Researcher: The target is a DUF2087 domain-containing protein from Bacillota, possibly just one domain of it. The site spans helices, loops and strand residues, and the binder is a nanobody, numbered sequentially.

Target: MDKRYVATMEEQEKVLRTFFKKGADGPIETFPSKEKRKLIILQHIITRFDQTKNYTEKEVNDVLKRIYRDFAIIRRYLIDYGFMKRNKDGSKYWVNV

Starting nanobody: QVQLQESGGGLVQAGGSLRLSCAASGNSFIILAAGWYRQAPGKERELVAGIYRRGRTNYADSVKGRFTISRDNAKNTVYLQMNSLKPEDTAVYYCAVLAVSLGGPLTLTNYWGQGTQVTVSS

Structure prediction before any mutation:
């Protein structure tokens, strides 16, 4: 069943330990295929961004490159799931708060 | 749906303090991120403080060291402690949250309060 539920705190911690093997502030080598796990990881990744700041796409990429090699898919997910927004021409990204 | 109610605004002399509160109510939601925006007449709305569900905070340079954002998860309430207020802090302050619904398909939705006036006199 494909659900976008917010997981329990225990589920979140287990997923984070599984994927962030070098610590919560470190990189991941794989990105999960299950949607619930994707959302748990994205909720953690978004906290790497300053809520008060506007970012260029390059600046977003620079943050995400330290996390995962295929950073463009992470950037797309952050927008698609509503964690970040961008303007129409893609010149400005910000945390959706 | 989530409703936000701000309180704690008012008139204060420069150098004074105010504490803003934002109470969130509604059915079955979690606040992932919250923040306080402000907007002075003729200016763009700016986010001056933000807090994530796990507690990490961010501040605009203009308020660092003077403002502190916090949250009380049991009360679903977000606070802004504003110290050393300046006339430049005069604005309508808006609470905003990014919330996710529970018990169904994940939906991330923004909610905004109606705003509370803060006026700092010289």
């Amino acid at each position: 069943m494909d659900k976008r539920y917010v997981a329990t705190m225990e589920e979140q911690e287990k997923v984070l330990r599984t994927f962030f093997k070098k610590g919560a502030d470190g990189p991941i080598e794989t990105f999960p295929s299950k949607e619930k796990r994707k959302l748990i990881i994205l909720q953690h990744i978004i906290t790497r961004f300053d809520q008060t700041k506007n970012y260029t796409e390059k600046e977003v990429n620079d943050v995400l490159k330290r996390i995962y090699r295929d950073f463009a898919i992470i950037r797309r997910y952050l927008i698609d799931y509503g964690f970040m927004k961008r303007n129409k021409d893609g010149s400005k990204y910000w945390v959706n708060v | 749906q989530v409703q936000l109610q701000e309180s704690g605004g008012g008139l204060v002399q420069a150098g004074g303090s105010l504490r803003l509160s934002c109470a969130a109510s509604g059915n079955s939601f979690i606040i992932l991120a919250a923040g306080w925006y402000r907007q002075a007449p003729g200016k763009e709305r700016e986010l001056v403080a933000g807090i994530y569900r796990r507690g990490r905070t961010n501040y605009a340079d203009s308020v660092k060291g003077r403002f502190t954002i916090s949250r009380d998860n049991a009360k679903n309430t977000v606070y802004l402690q504003m110290n050393s207020l300046k006339p430049e802090d005069t604005a309508v302050y808006y609470c905003a949250v990014l919330a996710v619904s529970l018990g169904g398909p994940l939906t991330l939705t923004n909610y905004w309060g109606q705003g509370t006036q803060v006026t700092v006199s010289s």

Modeller: Every structure and outcome here is a computed prediction, not a laboratory measurement.

Researcher: Binder Gly50, in CDR2, grazes target Gln51. Does Gly50Ala compromise recognition?

Modeller: Yes, predicted recognition suffers greatly, and no reliable pose emerges. There may be no room for even a methyl group. The starting design remains the current lead.

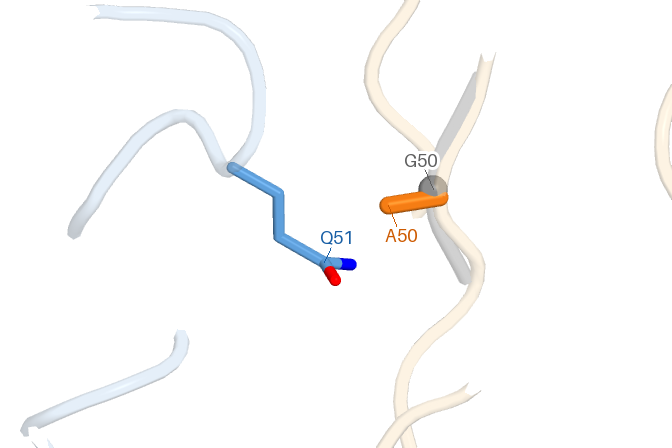
Gly50Ala near target Gln51, with the old side chain gray, the new one orange and target residues blue. The close-ups each come from a single predicted structure, whose polar contacts are dashed; the text counts only contacts that most of the models share.

Researcher: Binder Arg53 brushes target Met9 and Gln12, and CDR3's Gly104 brushes target Tyr5. Is binding preserved, improved or reduced following Arg53Lys/Gly104Tyr?

Modeller: Reduced, in the prediction. Lys53 hydrogen-bonds to target Gln12, while Tyr104 finds no steady partner. Binder Ile30 shifts from target Val6 to Tyr5, and binder Ser28 bonds to target Arg4. Neither change can be blamed individually, and both are dropped.

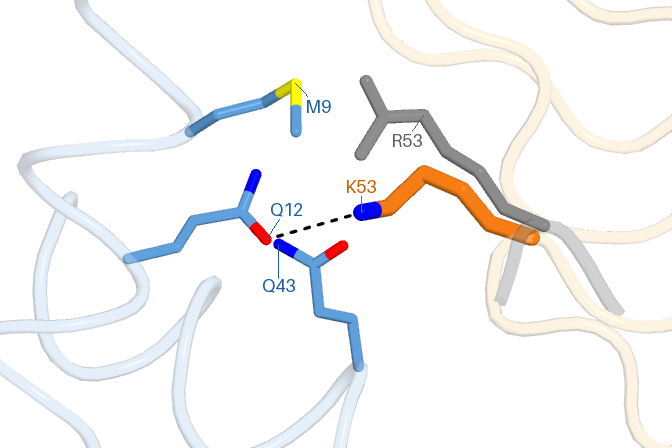
Arg53Lys with target Met9, Gln12 and Gln43.

Researcher: Does Gly104Ala alone, at that light contact with target Tyr5, enhance binding?

Modeller: No, it reduces predicted binding and is discarded. Ala104 makes no lasting contact, and binder Ala33 and Leu47 lose target Val97. The loop may need glycine's flexibility.

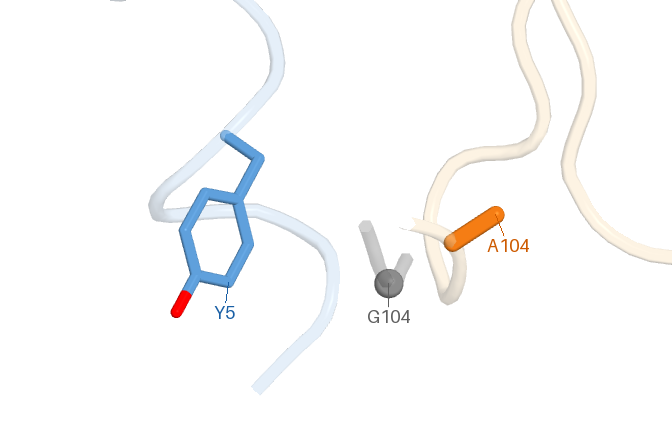
Gly104Ala with target Tyr5.

Researcher: Binder Ile51 skims target Gln51, and Asn110 in CDR3 hydrogen-bonds to target Asn96. Does Ile51Leu/Asn110Tyr compromise recognition?

Modeller: Yes, severely in the prediction, leaving no trustworthy pose. Tyrosine may be too bulky to replace that small polar contact, but either change could be responsible. Neither is kept.

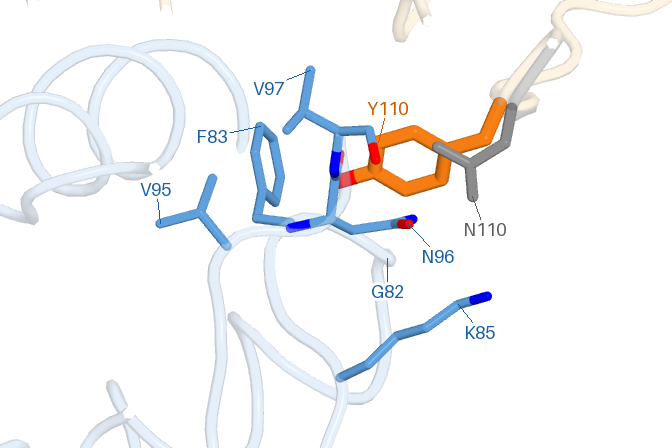
Asn110Tyr with target Phe83, Asn96 and Val97.

Researcher: Binder Arg54, in CDR2, forms a salt bridge with target Glu13. How does binding fare following Arg54Glu?

Modeller: Predicted binding falls sharply, so arginine stays. Glutamate cannot make that bridge, but without a dependable pose the cause remains open.

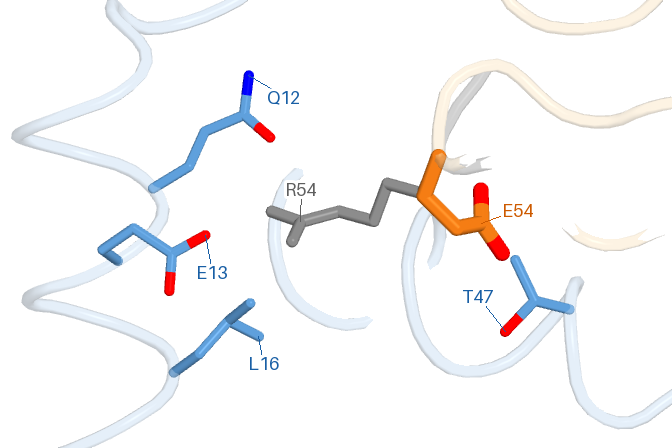
Arg54Glu with target Gln12, Glu13 and Thr47.

Researcher: Does Ile51His, where the binder grazes target Gln51, enhance binding?

Modeller: No, predicted binding is far weaker, with no convincing pose. So faint an original contact doesn't explain the loss. The current lead stands.

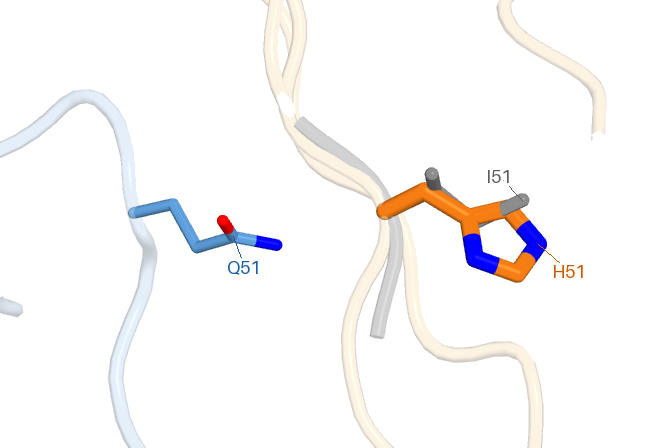
Ile51His with target Gln51.

Researcher: Binder Tyr52 rests against target Ile46, Thr47, Gln51 and Val95, and hydrogen-bonds to the backbone of target Ile46 and Phe49. Does Tyr52Asn compromise recognition?

Modeller: Yes, predicted recognition drops steeply, and no pose is credible. Small, polar asparagine probably cannot fill the space the ring occupies, so it is dropped.

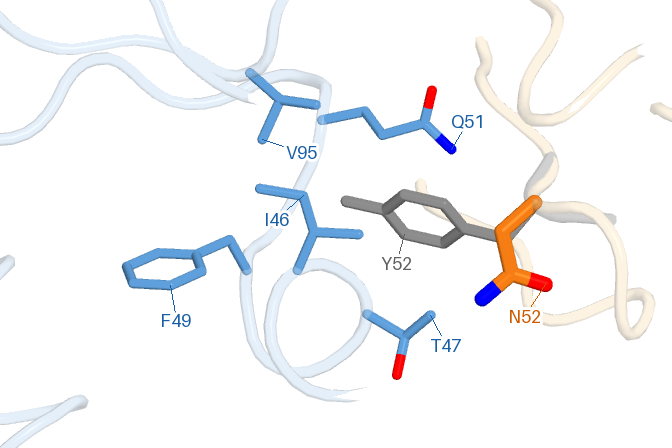
Tyr52Asn with target Ile46, Thr47, Phe49, Gln51 and Val95.

Researcher: CDR3's Leu102 lies against target Val6. Is binding preserved, improved or reduced following Leu102Phe?

Modeller: Reduced, as modelled. Phe102 leaves target Val6 and only brushes Tyr5, perhaps because the rigid ring fits poorly. Leucine stays.

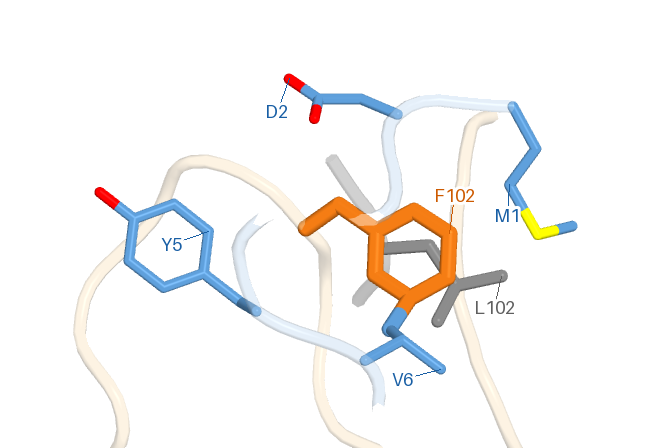
Leu102Phe with target Tyr5 and Val6.

Researcher: Does Tyr52Phe, removing the hydroxyl from the binder ring beside target Ile46 and Phe49, enhance binding?

Modeller: Yes, it enhances predicted binding and becomes the current lead. The backbone hydrogen bonds go, but packing against target Ile46, Thr47, Gln51 and Val95 remains. The ring seems to be what matters, and the hydroxyl's bonds may not repay the cost of shedding water.

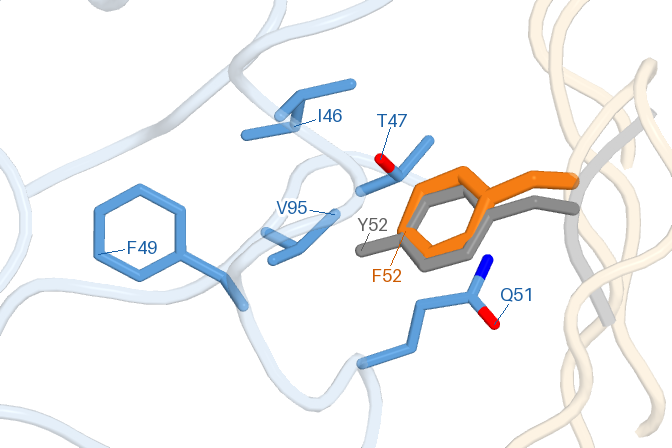
Tyr52Phe with target Ile46, Thr47, Phe49, Gln51 and Val95.

Researcher: Binder Asn58, in CDR2, contacts target Asp50 and Gln51 and hydrogen-bonds to the latter's backbone. Does Asn58Val compromise recognition?

Modeller: Yes, heavily in the prediction, with no reliable pose. Valine's side chain cannot hydrogen-bond and probably suits this polar loop badly. Asparagine stays.

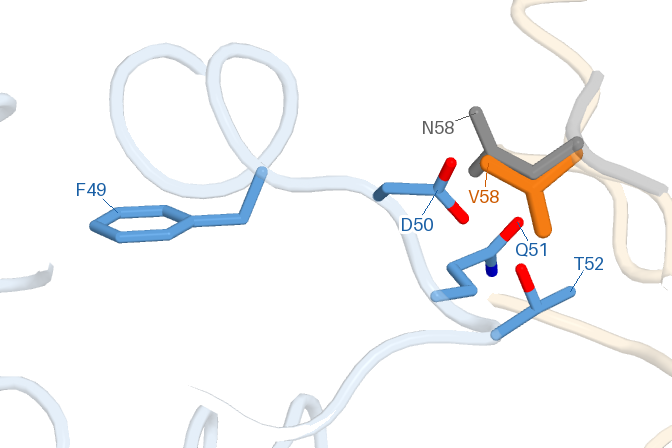
Asn58Val with target Asp50, Gln51 and Thr52.

Researcher: In the current lead, binder Ile51 bonds through its backbone to target Gln51, and Leu102 only grazes target Val6. What happens following Ile51Tyr/Leu102Glu?

Modeller: Predicted binding is about preserved, and the current lead stands. Tyr51 keeps the backbone bond, while Glu102 brushes target Arg4. Binder Arg54 gains target His44, and Asn58 loses its packing against target Gln51. The contacts don't explain why tyrosine is tolerated here when histidine is not.

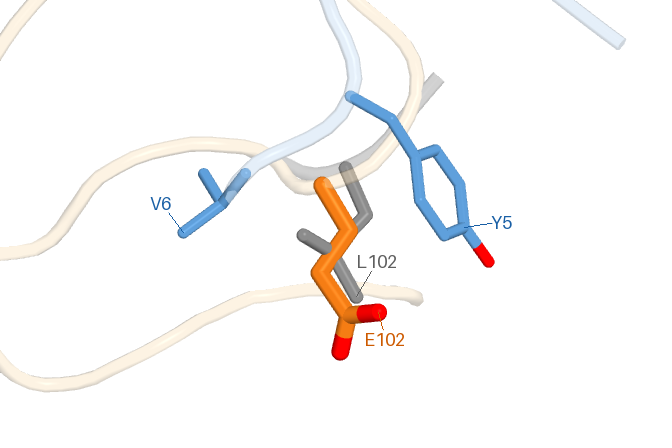
Leu102Glu with target Tyr5 and Val6.

Researcher: In CDR3, Leu106 contacts target Arg4, Tyr5 and Leu39, and Leu108 contacts target Phe83. Does Leu106Pro/Leu108Ala enhance binding?

Modeller: No, predicted binding is essentially unaltered, and the pair is not adopted. Pro106 meets target Tyr5, Glu35, Leu39 and Tyr81, and Ala108 forms a backbone-to-backbone bond with Tyr81. Binder Leu98 picks up target Phe83 and Thr107 picks up Tyr81, while Asn110 loses its bond to target Asn96. Gains and losses may cancel.

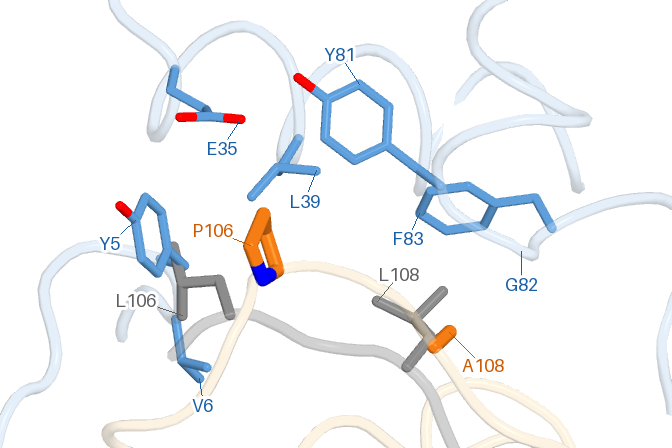
Leu106Pro/Leu108Ala with target Tyr5, Glu35, Leu39, Tyr81 and Phe83.

Researcher: CDR1's Ala33 sits against target Val97. Does Ala33Leu compromise recognition?

Modeller: No, predicted recognition improves, making this the current lead. Leu33 still meets target Val97, and its larger hydrophobic side chain plausibly fills the space better. That is despite binder Ile51 losing its backbone bond and Phe52 losing target Val95.

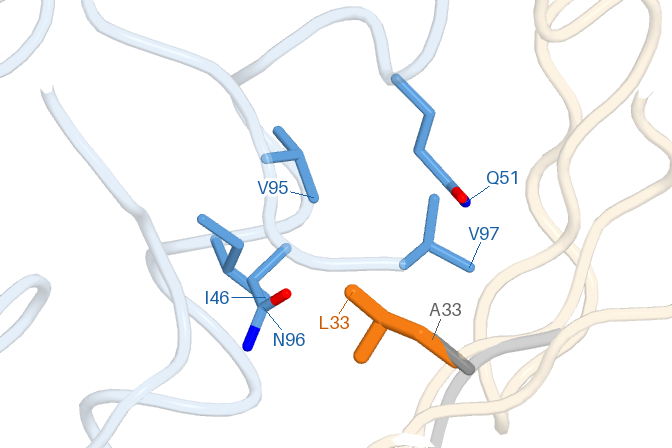
Ala33Leu with target Val95, Asn96 and Val97.

Researcher: Binder Ile51 now just skims target Gln51, while Leu108 rests on target Phe83. Is binding preserved, improved or reduced following Ile51Asn/Leu108Gly?

Modeller: Greatly reduced, in the prediction, so both are discarded. Asn51 and Gly108 make backbone bonds to target Gln51 and Tyr81, respectively. Binder Thr107 gains target Tyr81, Leu98 moves from target Asn96 to Gly82, and Leu106 loses target Leu39. Thinner hydrophobic packing may hurt, though the two changes cannot be separated.

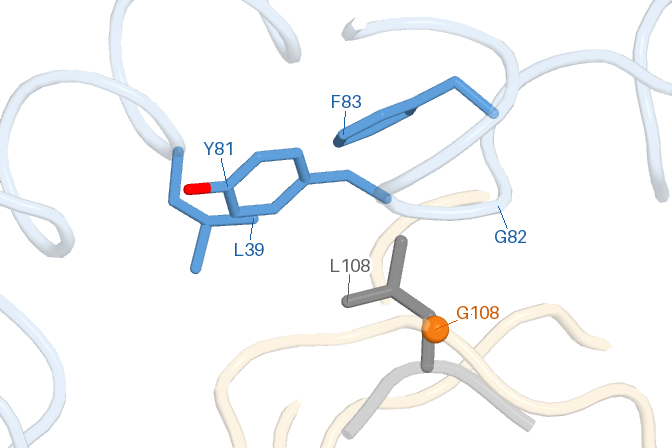
Leu108Gly with target Leu39, Tyr81, Gly82 and Phe83.

Researcher: Binder Arg54 touches target Met9 as well as pairing with Glu13. Does Arg54Tyr enhance binding?

Modeller: No, predicted binding is about the same, so the current lead stands. Tyr54 lies against target Met9 and Gln12, hydrogen-bonding to Gln12. Binder Arg53 bonds to target Gln43, and Ile51 regains its backbone bond. The salt bridge appears replaceable.

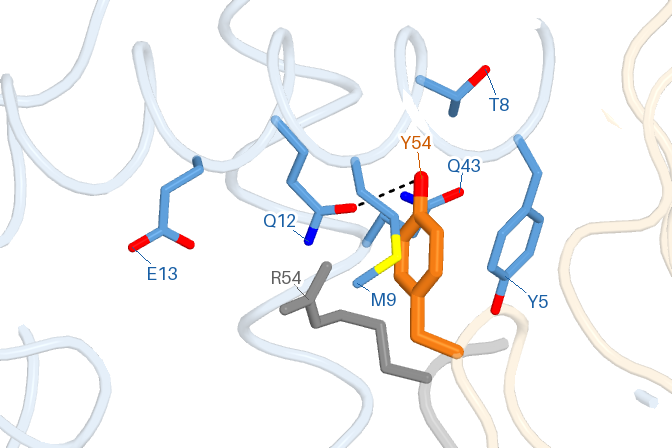
Arg54Tyr with target Met9, Gln12, Glu13 and Gln43.

Researcher: Binder Arg54 contacts target Met9 and Glu13, while Arg56 pairs with target Asp25 and bonds to Thr47's backbone. Does Arg54Asp/Arg56Lys compromise recognition?

Modeller: No, predicted recognition improves, and this becomes the current lead. Both salt bridges vanish: Asp54 merely grazes target Thr47, while Lys56 keeps the backbone bond. Binder Ile51 regains its bond to target Gln51, and Leu98 loses target Asn96. These contacts don't explain the gain, but charge repulsion alone now seems an unlikely account of Arg54Glu.

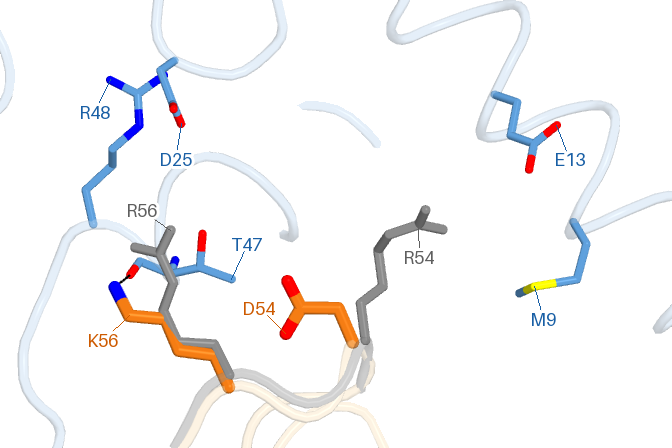
Arg54Asp/Arg56Lys with target Met9, Glu13, Asp25 and Thr47.

Researcher: Binder Tyr59 lightly touches target Thr52. How does binding fare following Tyr59Phe?

Modeller: It is predicted to be roughly preserved. Phe59 makes the same faint contact, so the hydroxyl probably contributes little. The change is not carried forward.

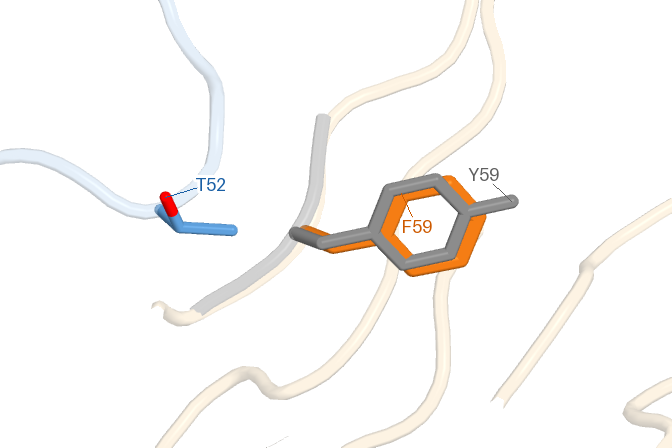
Tyr59Phe with target Thr52.

Researcher: Binder Phe52 sits against target Ile46, Thr47 and Gln51, and Lys56 bonds to Thr47's backbone. Does Phe52Tyr/Lys56Arg enhance binding?

Modeller: No, it greatly reduces predicted binding, so the current lead stands. Tyr52 keeps the packing and restores bonds to the backbone of target Ile46 and Phe49. Arg56 keeps its bond and adds packing against target Thr47. The extra contacts don't explain the loss. It agrees with the earlier preference for phenylalanine, though arginine may share the blame.

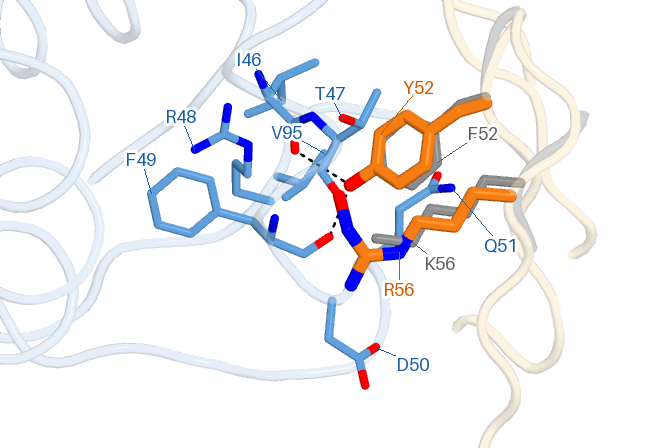
Phe52Tyr/Lys56Arg with target Ile46, Thr47, Phe49 and Gln51.

Researcher: Which design is best overall?

Modeller: The one carrying Ala33Leu/Tyr52Phe/Arg54Asp/Arg56Lys. It is predicted to bind far better than the start, with a confidently modelled interface.

Final nanobody: QVQLQESGGGLVQAGGSLRLSCAASGNSFIILLAGWYRQAPGKERELVAGIFRDGKTNYADSVKGRFTISRDNAKNTVYLQMNSLKPEDTAVYYCAVLAVSLGGPLTLTNYWGQGTQVTVSS

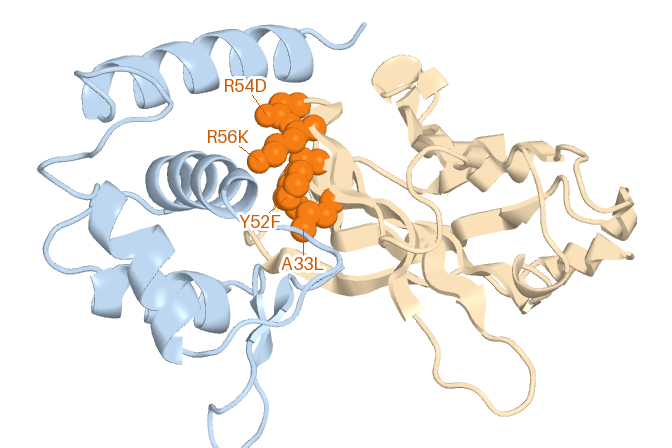
The final complex, with the target pale blue, the binder pale orange and side chains differing from the start as orange spheres.

Researcher: What does this target want from a binder?

Modeller: The predictions favor hydrophobic packing edged by hydrogen bonds. They prefer phenylalanine at binder position 52, against target Ile46, Thr47 and Gln51, and leucine at 33, beside target Val97, which framework Tyr37 and Leu47 also contact. Binder Leu32, Leu98 and Leu108 cover target Phe83, and Leu106 meets target Lys36 and Leu39, although CDR3 tolerates some repacking.

Among polar contacts, they favor binder Asn58 bonding to target Gln51's backbone. The best design also bonds Lys56 to target Thr47, Arg53 to target Gln43 and Asn110 to target Asn96. Asp54 and Lys56 are supported only as a pair, and the salt bridges they replace appear dispensable.

The predictions argue against replacing binder Gly50 or Gly104, and against histidine at 51, asparagine at 52, glutamate at 54, valine at 58 and phenylalanine at 102. Extra hydrogen bonds alone do not reliably improve predicted binding.